# Side-chain preferences of a minibinder against bile acid 7-alpha dehydratase

A tyrosine on one strand of bile acid 7-alpha dehydratase, from Actinomycetes, marks the site considered here. It hydrogen bonds with the backbone of the tail of a 90-residue minibinder, whose strands and first helix meet the surrounding surface.

Target sequence: MSDIDEIKQVKYRYLRALDTKNWDDFADTLTEDVEGRYGESIGEEHHFTNRDDLVGFMRNSLGPEILTEHRVNHPEITVDGDEATATWYLQDRVIAPDFNFMLIGAGFYHDRYRRTPDGWKISETGYDRTYDASMKLDALEFKVKAGRALNI

Starting binder sequence: MKEKKVIKFLKKLQKELEEKTKSFEEAVELAKKRVEAYPEAKFELSALDDKELRVIVLFVEVDDALLPYMFLIDKKTRKTTLFKVEDVVG

All structures are computed, and each outcome reflects a prediction about the interface rather than a measured affinity. Every mutant carries one new mutation in the binder and is compared with the baseline, the best design up to that point.

(1) V89L alters the binder's tail, where valine touches target Val94 and its backbone hydrogen bonds to target His70 and Tyr127. The mutant is predicted to bind about as tightly as the starting design, which remains the baseline. Leucine keeps the same partners, perhaps because backbone hydrogen bonds depend little on a modest change in side-chain size.

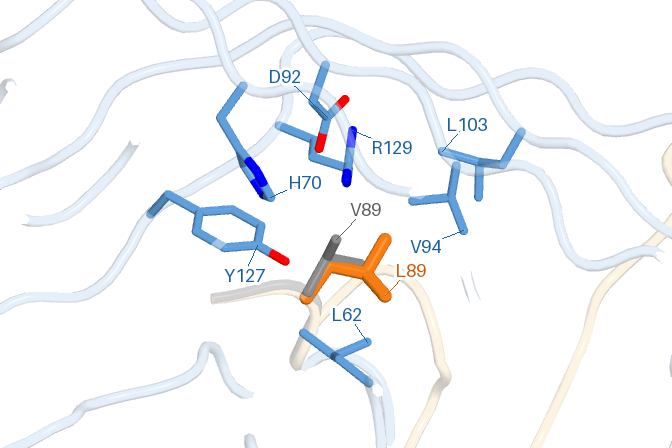
The V89L site, with the old side chain in gray, the new one in orange, and target residues including His70, Val94 and Tyr127 in blue. The close-ups each come from a single predicted structure, whose polar contacts are dashed; only those that persist from model to model count as bonds in the text.

(2) V57E puts an acid on the second strand, replacing a valine that rests against target Phe99. Predicted binding is essentially unchanged, and valine stays. Glutamate still meets Phe99, possibly through its methylene groups, while binder Met70 gains contact with that ring and binder Ser46 and Phe59 lose it.

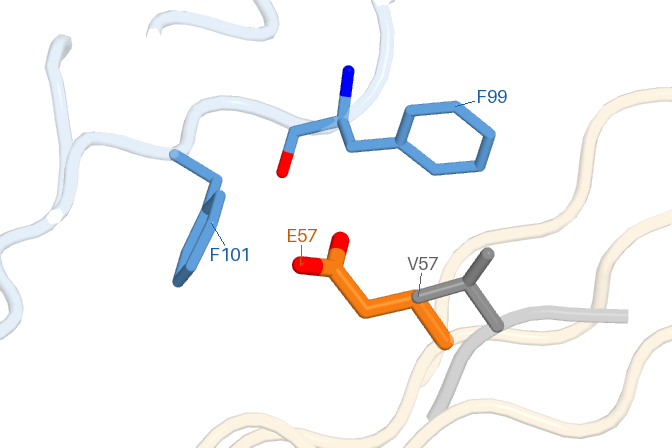
V57E beside target Phe99 and Phe101.

(3) D87T replaces a tail aspartate that touches target Gly39 and hydrogen bonds to target Ser41 and, through its backbone, Tyr127. The mutant is predicted to bind much like the baseline and is set aside. Threonine only grazes this region and loses the hydrogen bonds. New contacts from binder Leu53 to target Ser61, Gly63 and Glu65 may compensate.

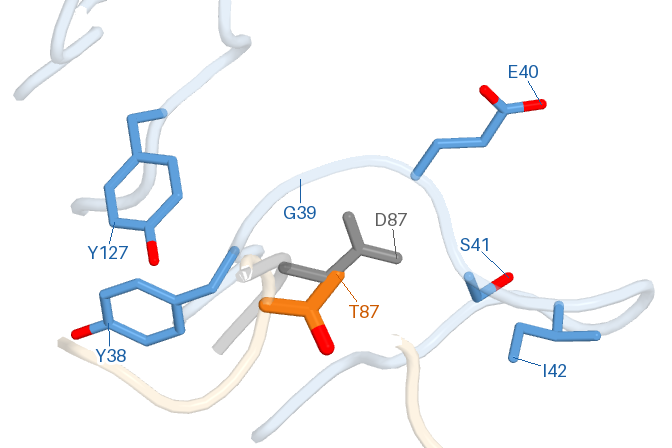
D87T with target Gly39, Ser41 and Tyr127.

(4) On the third strand, L72I moves the branch point of a side chain lying against target Phe57 and Asn60. No clear change in binding is predicted, so leucine is retained. Isoleucine meets target Ser61 instead, suggesting that this target helix accepts more than one packing arrangement.

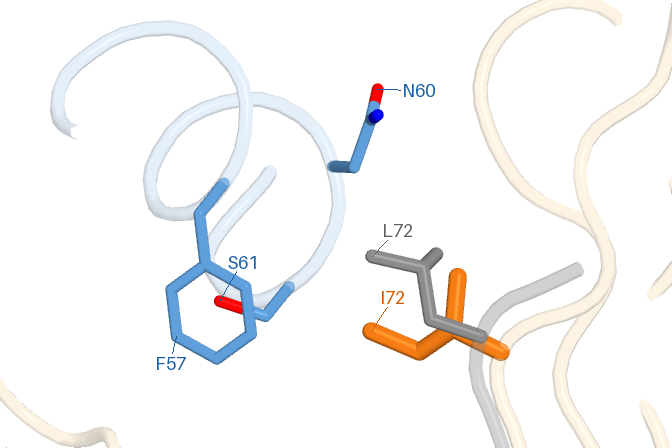
L72I near target Phe57, Asn60 and Ser61.

(5) F59R exchanges a second-strand ring, in contact with target Phe99 and Phe101, for a flexible cation. The mutant is predicted to bind neither more tightly nor more weakly and is not kept. Arginine hydrogen bonds to the backbone of target Phe99, which may offset the lost aromatic packing.

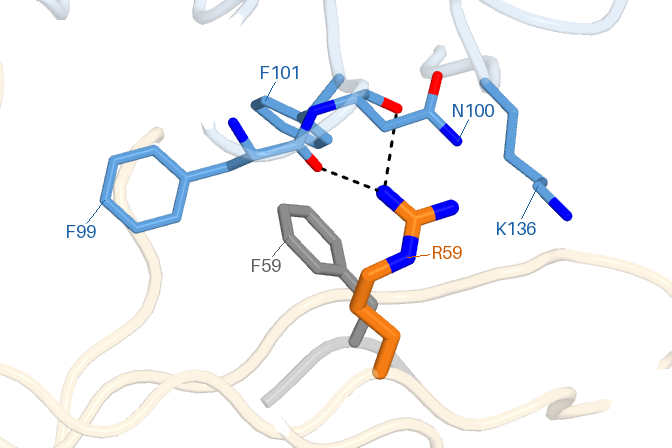
F59R with target Phe99, Asn100, Phe101 and Lys136.

(6) L48Y enlarges a first-strand residue that leans on target Glu65. Computed binding stays level, and the baseline stands. Tyrosine reaches target Asp98 and Phe99 and hydrogen bonds to the Asp98 backbone, but contacts lost by binder Ser46, Leu72 and Phe83 may cancel any benefit.

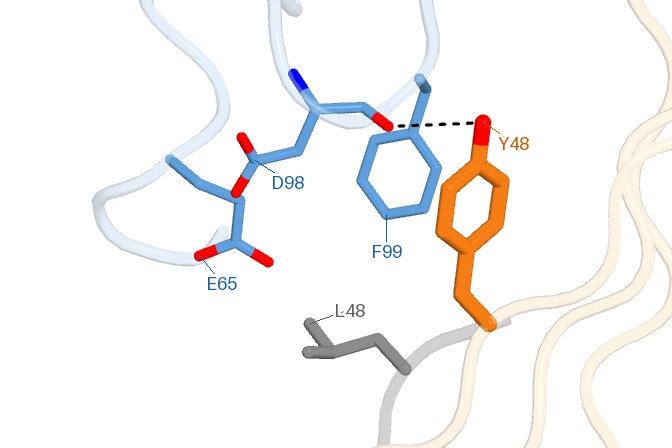
L48Y among target Glu65, Asp98 and Phe99.

(7) In the first helix, I7M changes a residue that touches target Ile42. The two designs are predicted to bind similarly, and isoleucine stays. Methionine preserves the contact, so either nonpolar chain seems adequate, although binder Asp87 and Val88 lose their backbone bonds to target Tyr127.

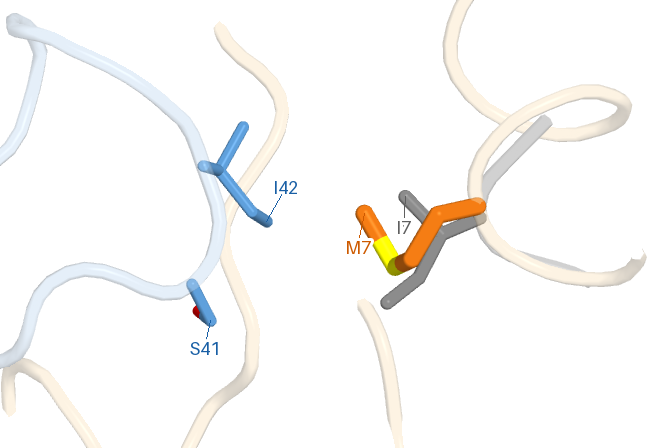
I7M next to target Ser41 and Ile42.

(8) L72V shortens the leucine that meets target Phe57 and Asn60. Predicted affinity is about the same, leaving the baseline in place. Valine merely brushes target Ser61, which, together with the isoleucine result, suggests that packing at this position contributes little.

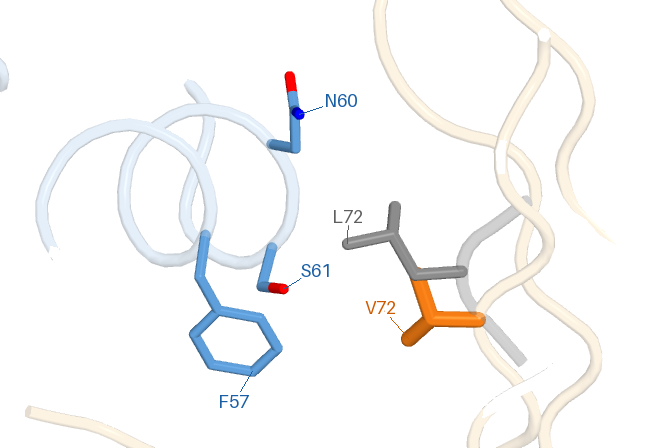
L72V opposite target Phe57, Asn60 and Ser61.

(9) L82S substitutes a small polar residue for a fourth-strand leucine that sits against target Ile42. The mutant is predicted to bind comparably and is not carried forward. Serine makes only glancing contact, but binder Leu10 now reaches Ile42 and may supply the missing nonpolar cover.

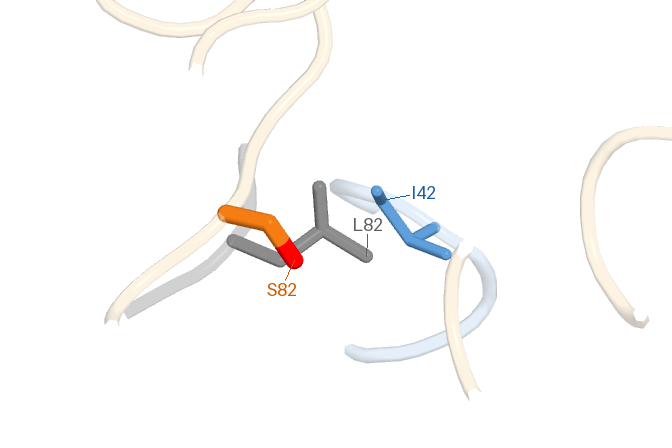
L82S alongside target Ile42.

(10) E44N removes the charge from a first-strand residue that forms a salt bridge with target Lys136. Modelled binding hardly moves, and glutamate is retained. Asparagine has no stable partner on the target, but binder Glu61 pairs with Lys136, plausibly standing in for the lost acid.

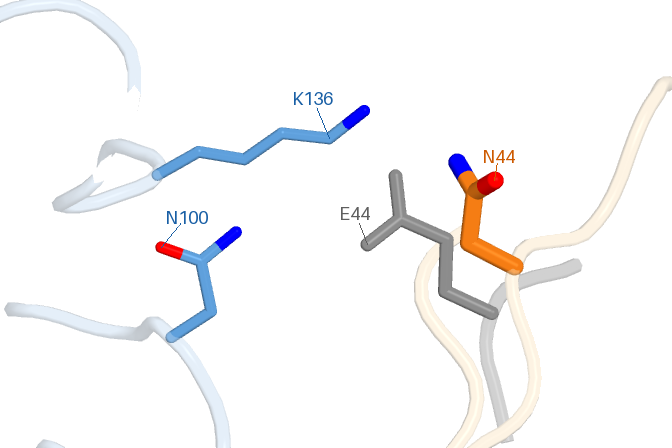
E44N with target Asn100 and Lys136.

(11) S46L adds nonpolar bulk on the first strand, where serine touches target Phe99. This mutant is predicted to bind about as tightly as the baseline, so serine stays. Leucine also meets Phe99, and binder Leu53, Phe59 and Leu66 gain contacts. The contacts do not explain why this brings no advantage.

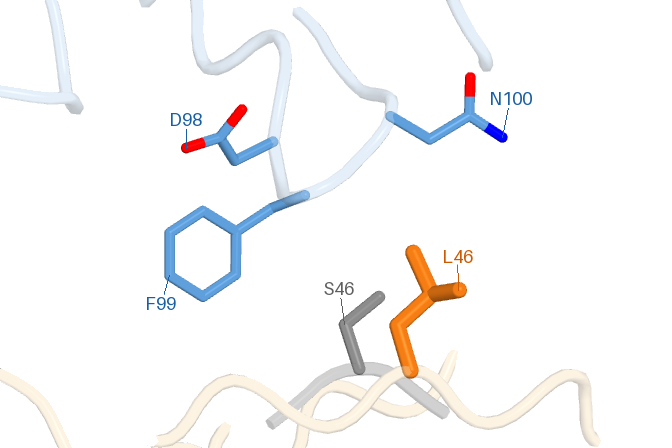
S46L near target Asp98, Phe99 and Asn100.

(12) F59Y adds a hydroxyl to the ring that contacts target Phe99 and Phe101. The prediction is for equivalent binding, and the mutation is dropped. Tyrosine retains only Phe101 and forms no hydrogen bond to the target, so the hydroxyl appears to offer little.

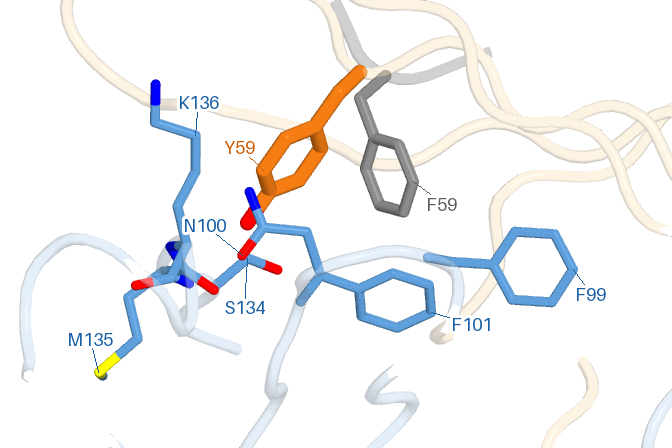
F59Y with target Phe99, Phe101, Ser134 and Lys136.

(13) E86S shortens and neutralizes a tail glutamate that touches target Leu103, Arg129 and the similarly charged Asp132, while its backbone bonds to target Tyr127 and Arg129. The mutant is predicted to bind far more tightly and becomes the baseline. Serine keeps these contacts and adds a hydrogen bond to Asp132. The likely explanation is that a hydroxyl able to donate to a carboxylate replaces an acid that repels it.

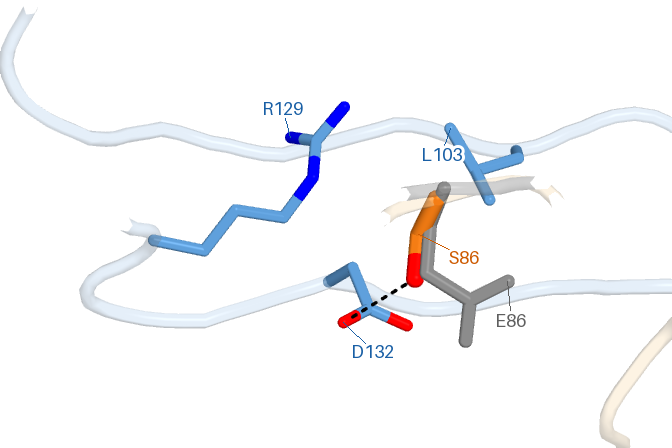
E86S among target Leu103, Arg129 and Asp132.

(14) D50K reverses the charge of a binder loop residue lying close to target Glu65. With lysine, the design is predicted to bind more tightly, and the mutation joins E86S in the baseline. Lys50 lies against Glu65 and forms a salt bridge with it, probably turning a local repulsion into an attraction.

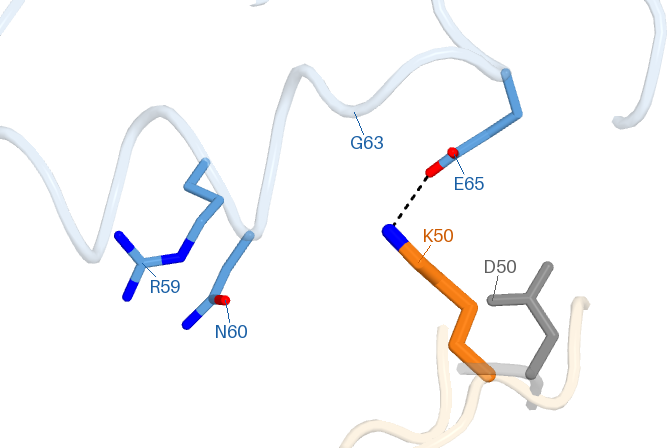
D50K with target Arg59, Asn60, Gly63 and Glu65.

(15) V57Q introduces an amide where valine now touches both target Phe99 and Phe101. The mutant is predicted to bind far more weakly and is discarded. Glutamine still meets both rings, but binder Lys50 loses its salt bridge, and binder Leu53 and Leu72 lose target Asn60 and Ser61, respectively. Binder Glu52 does gain a salt bridge to target Arg59. Because glutamate at position 57 is tolerated in the starting design, polarity alone is an insufficient explanation, and the cost may come from disturbing this baseline's wider fit.

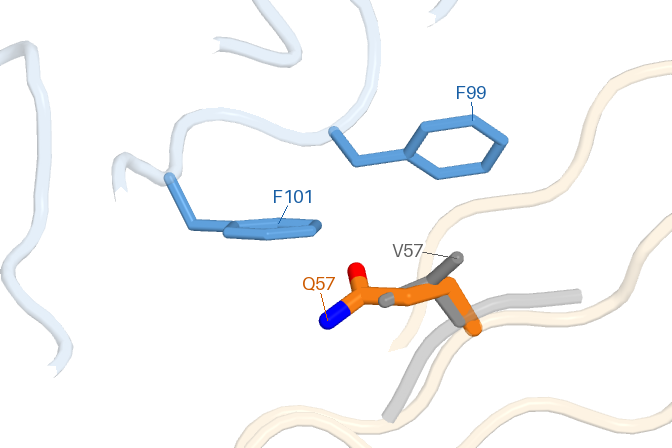
V57Q beside target Phe99 and Phe101.

(16) F59L trims a ring that, in the current baseline, contacts target Phe101, Ser134, Met135 and Lys136. Tighter binding is predicted, and the mutation is carried forward. Leucine keeps Phe101 and Lys136, while binder Glu61 forms a salt bridge to Lys136 and binder Leu66 reaches Met135 and Lys136. A smaller nonpolar chain may let these neighbors settle closer. The bulkier arginine and tyrosine bring no such gain, though they belong to a different background.

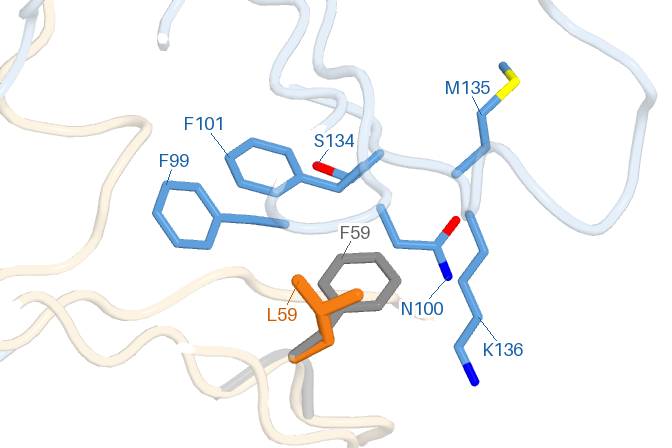
F59L with target Phe101, Ser134, Met135 and Lys136.

(17) F83Y adds a hydroxyl to a fourth-strand ring nestled against target His46, Phe57 and Ser61. The mutant is predicted to bind with much the same strength, so phenylalanine remains. Tyrosine loses His46 while binder Leu82 regains target Ile42, apparently an even exchange.

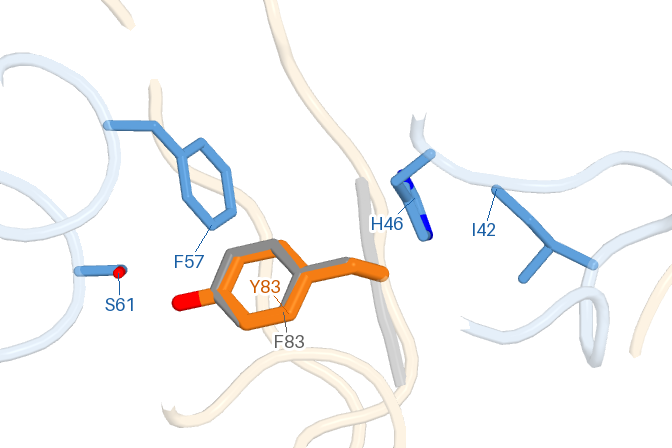
F83Y among target Ile42, His46, Phe57 and Ser61.

(18) V89L recurs in the present baseline, where valine touches target Leu62, Val94 and Tyr127 and bonds through its backbone to His70 and Tyr127. Predicted binding is again about equal, and valine is kept. Leucine holds Leu62 and the backbone bonds. Binder Gly90 trades its bonds to target Tyr14 and Tyr38 for one to Tyr127, and binder Ser86 loses its bond to target Asp132. That this loss is tolerated hints that E86S helps mainly by removing the acid.

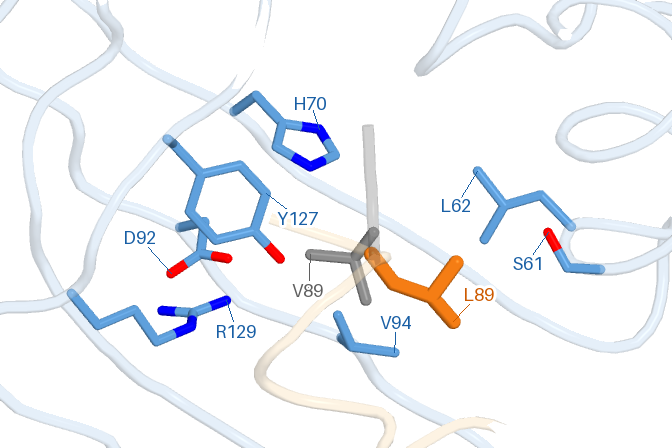
V89L with target Leu62, His70, Val94 and Tyr127.

The best design overall combines E86S, D50K and F59L. It is predicted to bind far more tightly than the starting design, and its interface is modelled with confidence.

Final binder sequence: MKEKKVIKFLKKLQKELEEKTKSFEEAVELAKKRVEAYPEAKFELSALDKKELRVIVLLVEVDDALLPYMFLIDKKTRKTTLFKVSDVVG

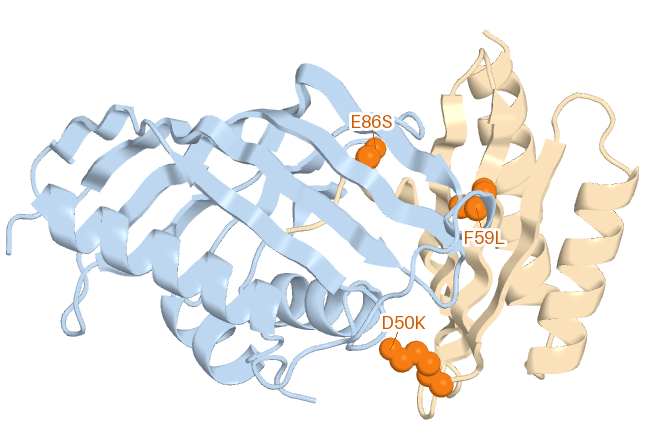
The final complex, with the target in pale blue, the binder in pale orange, and side chains that differ from the start as orange spheres.

The predictions favor a binder whose tail, positions 86 to 90, offers backbone hydrogen bonds to target Tyr127, Arg129, His70, Tyr14, Tyr38 and Tyr109. Charge appears to matter most beside the target's acids. A small neutral residue such as serine suits binder position 86, next to target Asp132, and lysine suits position 50, next to target Glu65. Acids are best avoided at both, whereas they fit at binder positions 44 and 61, which face target Lys136.

Against target Phe99 and Phe101, the predictions favor compact nonpolar side chains, with valine at binder position 57 and leucine at 59. Glutamine at 57 is to be avoided, at least alongside Ser86 and Lys50. Binder positions 7, 46, 48, 72, 82, 83, 87 and 89 accept the substitutions examined with little predicted change, and so appear to leave more freedom in the choice of side chain.